A lysine on the target, held between acidic side chains of the antibody, is the most distinctive residue of this site on protein YffB from Burkholderiales. The binder is an antibody Fv with a heavy chain (HC) and a light chain (LC), each numbered sequentially. All structures and binding effects described here are computed, and none is measured.

Target: MKLYGIPNCDSVKKARAALTERGLAHEFHDFKKAGVPESHLDAWLAAAGWEVLLNRKGTSWRALPEATRDAVVDAATARAAMLLQASLIKRPVIEWPDGCITVGLDALR

Starting design: VH: EVQLQESGAELVRPGTSVKMSCKAAGYTFTDYDIGWVKQRPGHGLEWIGDITPSTGSTNYNEKFKGKATLTADTSSSTAYMQLSSLTSEDSALYYCAREVEGFSLYFDYWGQGTLVTVSA VL: DIVMTQSPASLSASVGETVTITCRASENILSFLTWYQQKQGKSPQLLVYNAERLAEGVPSRFSGSGSGTQFSLKINSLQPEDFGSYYCQHNVYVPITFGTGTKLEIK

Computed backbone of the complex, before any changes:
Amino acid sequence: MKLYGIPNCDSVKKARAALTERGLAHEFHDFKKAGVPESHLDAWLAAAGWEVLLNRKGTSWRALPEATRDAVVDAATARAAMLLQASLIKRPVIEWPDGCITVGLDALR
Amino acid sequence: EVQLQESGAELVRPGTSVKMSCKAAGYTFTDYDIGWVKQRPGHGLEWIGDITPSTGSTNYNEKFKGKATLTADTSSSTAYMQLSSLTSEDSALYYCAREVEGFSLYFDYWGQGTLVTVSA
Amino acid sequence: DIVMTQSPASLSASVGETVTITCRASENILSFLTWYQQKQGKSPQLLVYNAERLAEGVPSRFSGSGSGTQFSLKINSLQPEDFGSYYCQHNVYVPITFGTGTKLEIK
């Protein structure tokens, strides 16, 4: 399975700790070092939808000007913003061995 | 209170190396990335790179690959930068700075700077 | 790499005047722009983030604006402590780049 995120993010730290506690191996993709992979982002948007994938609770989103937030209205505008700022992507994104994609911590409960 | 204390000024010869330190206090060192910035008169501010202390992962500005090496010691809450093969172009003021939590890529606290003078 | 260009390079003004400094990005950065203030002989300090948000402790006479590729920093009613250098920075992805700088001097 593959985890995508930023290593110093609380949700990513919790996810990796939970996998380690369960003895589950994973690969980690660091958005800062390796960037946002466009084809994978397209798959995540298709699987989860842009509204689920968008990190509206994060400080990066909340601190944006209202006009900038209001311009994100569909998958295409969300995709453009996420490629520009990875912190707008809800983390972790998990690609499971069966091909399932989950966003956030709920899949690890 | 958040503090970044940099090591003292260095007077060094061309062709040598120098290693400077940035000691963090007042926060959890492993929660924040540390960036390094060069300042010379007439050249403004140049980002050298950063390090994630919890993993040792680094990003370098292409201009500084092979010149700068970034490391961190979590047990002493200290980030380090080594500059190699020094030339007069390396004479500058070097800042360490704390990147805000998450992937926000701006700096909320800066060290006082380490002055490096490369002189024959 | 994103190129950040500031204007003017230097500016003279009197205490009590209002000044505006501009910053241009070579590509769309939405609102992911940061301003720093560097007083003479001091380290840079965070002034504005996300184009218009004031850092803690920054007086309300400072305001940031803009989006996309064009941004401004406005300083109303200049005070003696406002003189120094101002730098913009994009904060979208690495490599981070800074603007060319604006030196604000007493007239």

Residues without an HC or LC label belong to the target. At the start, Lys32 forms salt bridges with HC Asp33, HC Asp50 and HC Glu99, while LC loops cover Leu64, Pro65, Ala81 and Leu84. Each round modifies the running best, initially the starting design.

Once LC leucine 30 to phenylalanine and LC valine 92 to leucine are introduced, the binder is predicted to grip the target far more loosely than the running best does. Both original CDR side chains rest against helical Leu84, and LC Leu30 also meets Ala81. Enlarging them together may crowd this patch, but the variant has no reliable pose to confirm that. Neither is kept.

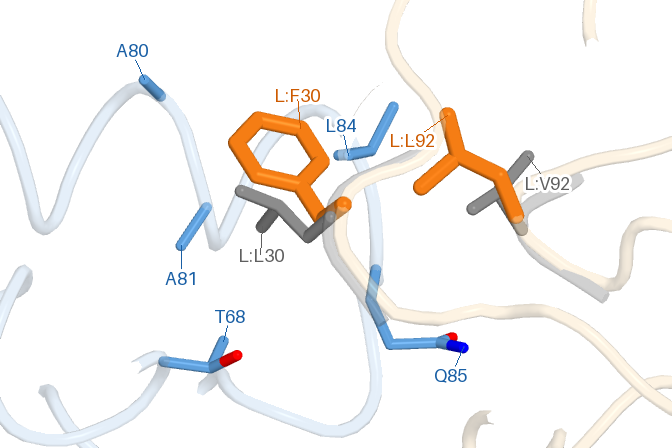
LC leucine 30 to phenylalanine and LC valine 92 to leucine are overlaid on the earlier pose near Ala81 and Leu84, with old side chains gray, new ones orange and target residues blue. Here and below, any dashes link polar atoms that lie close in one sampled model; some don't hold up in repeat predictions, and the text doesn't count them.

The variant combining HC aspartate 50 to leucine, HC phenylalanine 103 to tyrosine and LC serine 31 to leucine is predicted to bind much worse and is discarded. It removes a charge partner of Lys32, adds a hydroxyl to the ring lying against Ile6 and Ala86, and forfeits a hydrogen-bond partner of Thr68. Its placement is uncertain, and the effects cannot be separated.

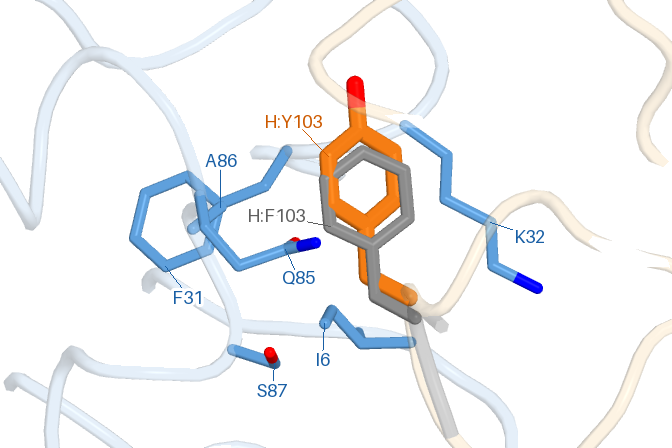
HC phenylalanine 103 to tyrosine is shown with Ile6, Lys32, Ala86 and Ser87.

Following HC aspartate 31 to leucine, LC asparagine 50 to isoleucine and LC arginine 53 to phenylalanine, predicted binding is far weaker. The hydrophobic replacements cannot reproduce the salt bridge from HC Asp31 to Lys13 or the hydrogen bonding from LC Arg53 to the Ala63 and Leu64 backbone. LC Asn50 only skirts that stretch. No dependable pose emerges, and the set is dropped.

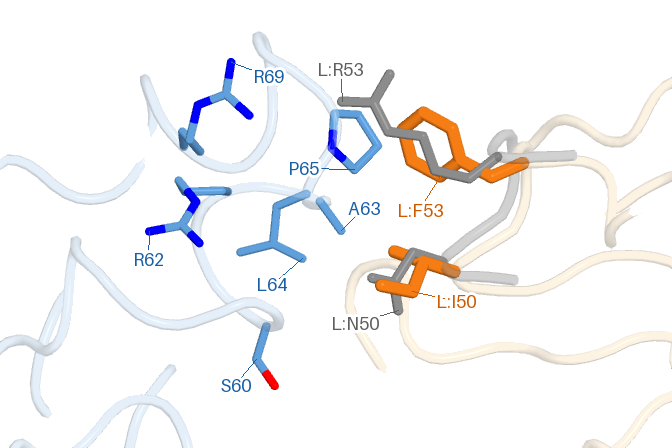
LC arginine 53 to phenylalanine and LC asparagine 50 to isoleucine appear beside Ala63, Leu64, Pro65 and Arg69.

Against the target, the variant with HC aspartate 31 to glutamate and LC leucine 30 to glutamate is predicted to perform far worse than the running best. The first preserves the charge facing Lys13, whereas the second puts a carboxylate by nonpolar Ala81 and Leu84. The latter seems the likelier burden, though no convincing pose is available to check. Both are rejected.

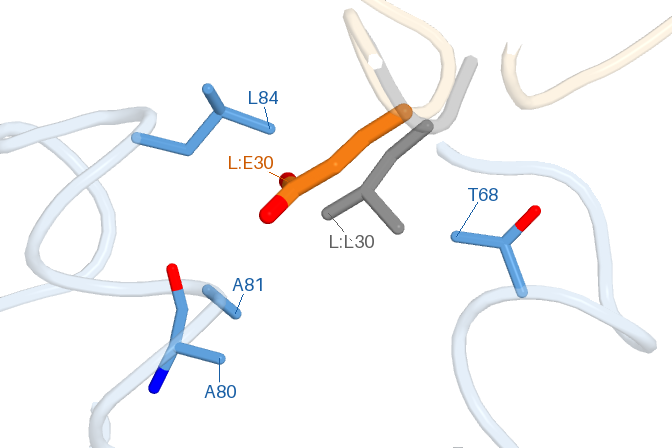
LC leucine 30 to glutamate is overlaid on the earlier pose beside Ala80, Ala81 and Leu84.

The next round evaluates HC aspartate 33 to leucine with LC isoleucine 29 to methionine, and the binder is expected to bind much more weakly. HC Asp33, in CDR-H1, pairs with Lys32 and hydrogen-bonds to Asn8, while LC Ile29 merely grazes Leu84. Losing the acid is therefore the more plausible cause. The variant cannot be placed with confidence and is set aside.

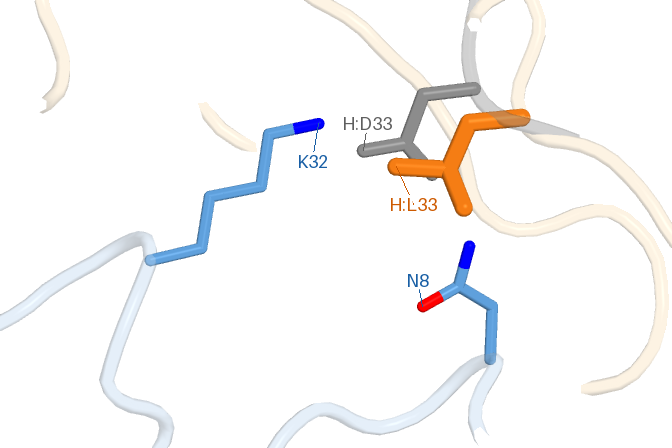
HC aspartate 33 to leucine is shown with Asn8 and Lys32.

Once HC threonine 55 to valine, LC arginine 53 to isoleucine and LC tyrosine 93 to arginine are made, the modelled grip is tighter, and this becomes the running best. HC Val55 settles against Pro7, which threonine only brushed. LC Ile53 gives up backbone hydrogen bonding but removes a positive charge near Arg69. LC Arg93 has no lasting contact, while LC Val94 gains packing on Lys32. Added packing and reduced repulsion may both contribute.

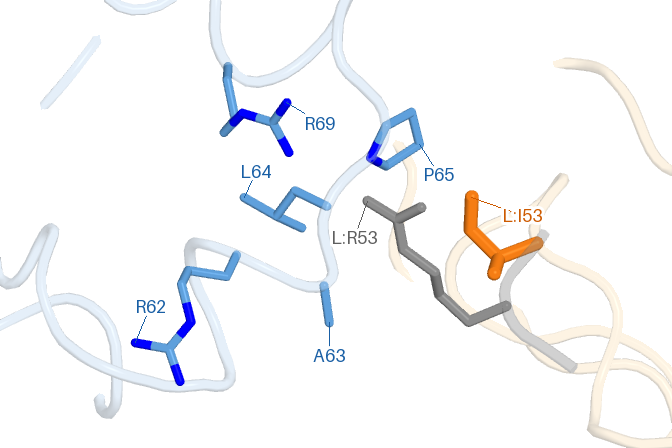
LC arginine 53 to isoleucine is shown near Ala63, Pro65 and Arg69.

The LC serine 31 to valine variant is predicted to bind better and is carried forward. This CDR-L1 position trades a hydrogen bond to Thr68 for light contact with Leu64, Pro65 and Thr68, and some packing elsewhere lapses. A small nonpolar group may suit these surroundings, but the contacts do not explain the gain.

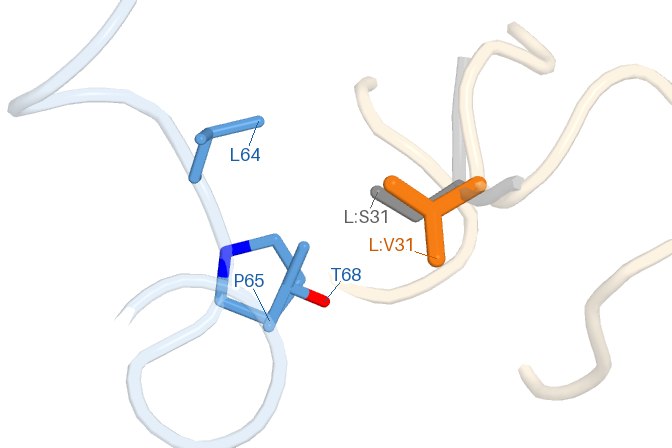
LC serine 31 to valine is shown with Leu64, Pro65 and Thr68.

Following HC leucine 105 to aspartate, the binder is predicted to bind far more weakly, so leucine stays. This CDR-H3 residue lies at the edge of Lys32, and its replacement leaves no trustworthy pose. The lysine already has acidic partners, so another carboxylate may repel them or disturb the loop.

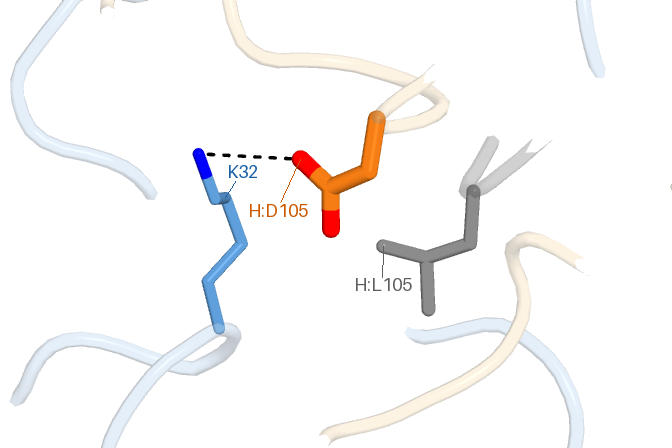
HC leucine 105 to aspartate is shown beside Lys32.

The variant with HC aspartate 33 to glutamate and HC serine 104 to glycine performs far worse than the running best in the prediction and is dropped. HC Glu33 retains the Lys32 salt bridge, and HC Gly104 bonds to Lys32 through its backbone. However, the serine's hydrogen bond to Ser60 disappears, as does the backbone bond from HC Thr30 to Asn8. The longer acid may shift CDR-H1, or glycine may loosen CDR-H3.

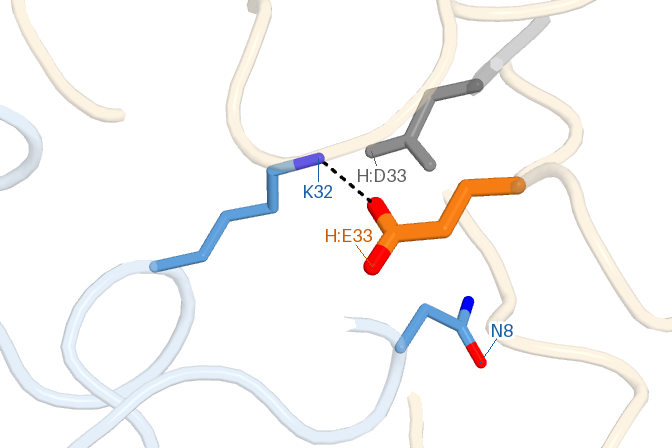
HC aspartate 33 to glutamate is shown with Asn8 and Lys32.

HC serine 104 to methionine is evaluated with LC isoleucine 29 to leucine, and the binder is computed to bind more strongly, becoming the running best. Methionine exchanges the Ser60 hydrogen bond for packing along helical Thr59, Ser60 and Ala63. HC Gly102 gains a backbone bond to Ser87, and LC Val94 returns to Lys32. LC Leu29 remains marginal to Leu84, so methionine is the likelier contributor, though it is not tested alone.

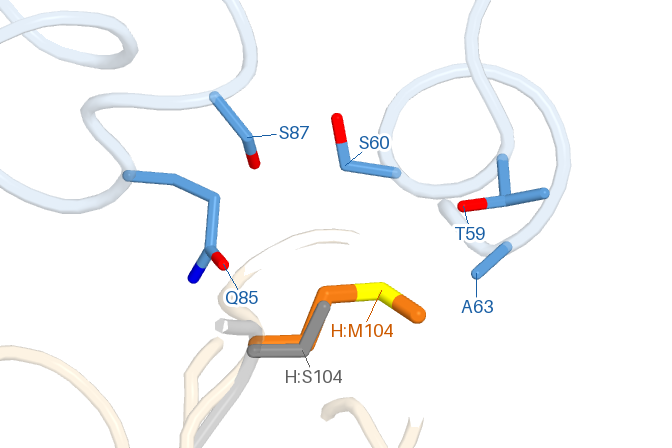
HC serine 104 to methionine is shown with Thr59, Ser60, Ala63 and Ser87.

Once HC serine 54 to asparagine is made, the expected grip is about as tight as that of the running best, which stands. Either small polar side chain lets CDR-H2 hydrogen-bond to Asn8, consistent with the unchanged result.

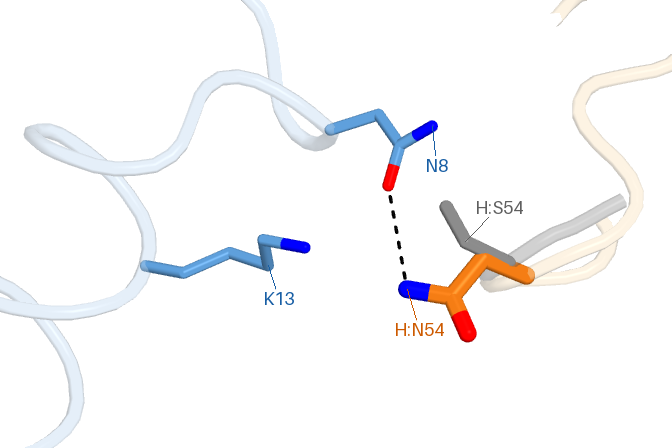
HC serine 54 to asparagine is shown with Asn8 and Lys13.

The variant with HC tyrosine 32 to histidine and LC leucine 30 to methionine is predicted to bind better and takes over as the running best. HC His32 skims Asn8 as tyrosine did, and LC Met30 covers Ala80, Ala81 and Leu84 as leucine did. Flexible methionine may fit this helical surface more comfortably, but the unchanged contacts leave the gain unexplained.

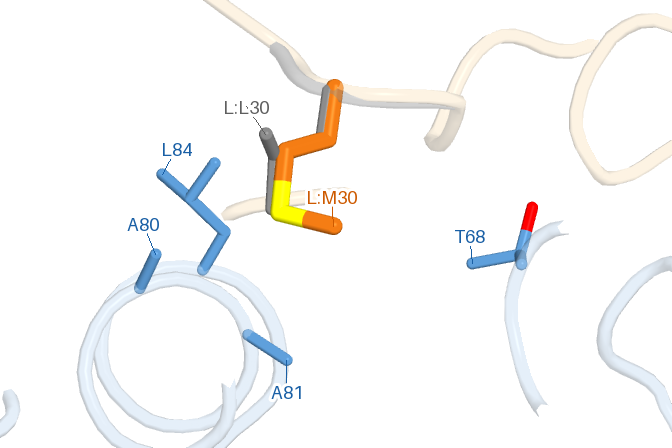
LC leucine 30 to methionine is shown against Ala80, Ala81 and Leu84.

Following HC serine 57 to asparagine and LC asparagine 28 to proline, predicted binding is about as strong as before, and neither is retained. HC Asn57 packs against Pro7, whereas serine lay loosely by Asp30 and Lys33. LC Pro28 stays peripheral to Leu84, and LC Met30 loses Ala80, so small changes may cancel.

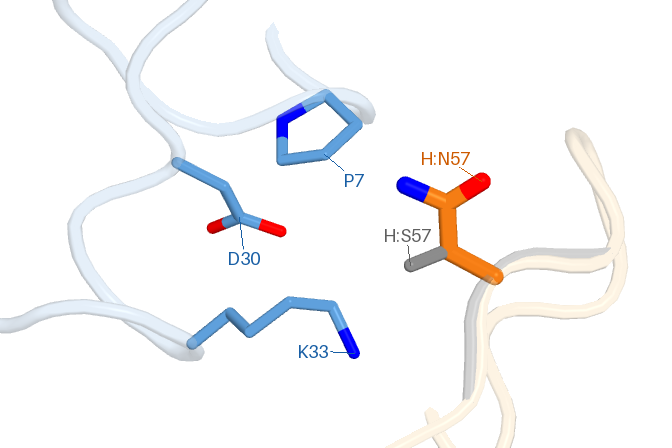
HC serine 57 to asparagine is shown with Pro7, Asp30 and Lys33.

The variant with HC threonine 30 to proline and LC asparagine 50 to tyrosine is predicted to perform on par with the running best and is not adopted. Proline preserves the backbone bond to Asn8. Tyrosine replaces a hydrogen bond to the Ala63 backbone with packing on Ser60, Ala63 and Leu64. HC Met104 and LC Tyr49 both lose Ala63, suggesting that the ring displaces existing contacts.

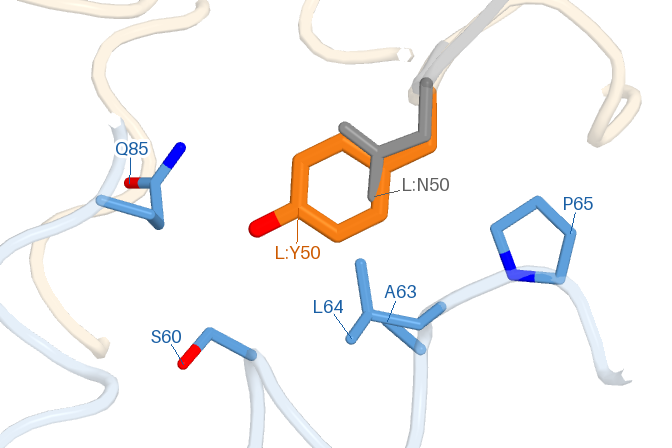
LC asparagine 50 to tyrosine is shown with Ser60, Ala63 and Leu64.

LC valine 94 to leucine is evaluated next, and the binder is expected to bind about as strongly as the running best. Both CDR-L3 side chains lean on Lys32, and the extra carbon reaches no new partner. Valine remains.

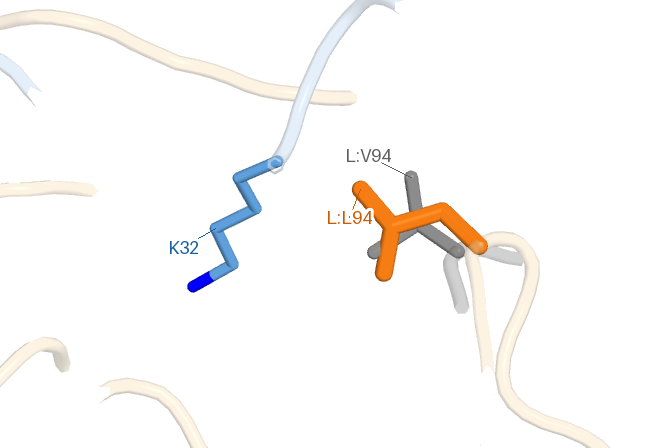
LC valine 94 to leucine is shown beside Lys32.

Once HC threonine 52 to alanine and LC glutamate 52 to leucine are made, the modelled grip is about the same, so the running best is unchanged. The replacements still pack on Asn8 and Pro65, respectively, suggesting that neither original polar group is essential. HC Asp33 regains its bond to Asn8, while HC Phe103 loses Phe31.

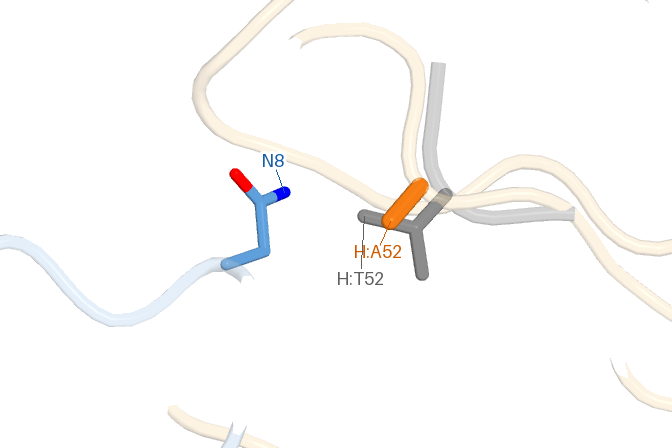
HC threonine 52 to alanine is shown beside Asn8.

The variant with LC valine 31 to phenylalanine, LC phenylalanine 32 to tyrosine and LC glutamate 52 to arginine is predicted to bind much worse and is discarded. LC Phe31 packs more fully on Leu64, Pro65 and Thr68, while LC Tyr32 and LC Arg52 bond to the backbone of Ser60 and Ala63, respectively. Yet CDR-H3 loses contact with Phe31, Thr59 and Ser87. The added LC bulk may pull this loop out of position.

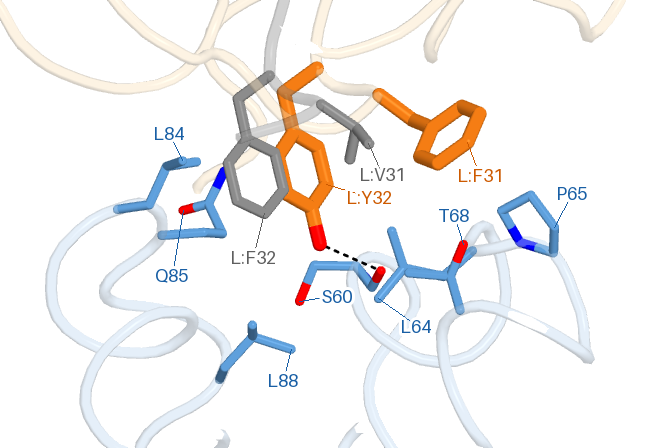
LC phenylalanine 32 to tyrosine and LC valine 31 to phenylalanine are shown with Ser60, Leu64, Pro65 and Thr68.

The best design overall comes from the round that introduces HC His32 and LC Met30. It also carries HC Val55, HC Met104, LC Leu29, LC Val31, LC Ile53 and LC Arg93. Its interface is modelled with confidence, and its predicted binding is far better than at the start.

Final design: VH: EVQLQESGAELVRPGTSVKMSCKAAGYTFTDHDIGWVKQRPGHGLEWIGDITPSVGSTNYNEKFKGKATLTADTSSSTAYMQLSSLTSEDSALYYCAREVEGFMLYFDYWGQGTLVTVSA VL: DIVMTQSPASLSASVGETVTITCRASENLMVFLTWYQQKQGKSPQLLVYNAEILAEGVPSRFSGSGSGTQFSLKINSLQPEDFGSYYCQHNVRVPITFGTGTKLEIK

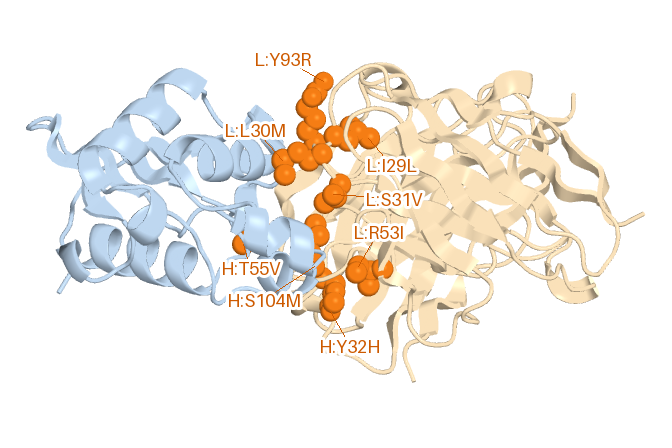
The final complex shows the target in pale blue, the binder in pale orange and side chains that differ from the start as orange spheres.

The predictions favor keeping HC Asp33, HC Asp50 and HC Glu99 around Lys32, with HC Phe103 packed alongside and a small hydrogen-bonding residue at HC position 54 for Asn8. Elsewhere they favor moderately sized nonpolar side chains: HC Met104 along Thr59 to Ala63, LC Met30 and LC Val92 at Leu84, and LC Val31 and LC Ile53 near Pro65, with LC Phe32 retained against Leu64 and Gln85. They argue most directly against a further acid at HC position 105. On evidence from combined substitutions, they also disfavor removing or lengthening the acids at Lys32, placing charge or an aromatic ring at LC position 30, and adding LC bulk at the expense of CDR-H3 contacts.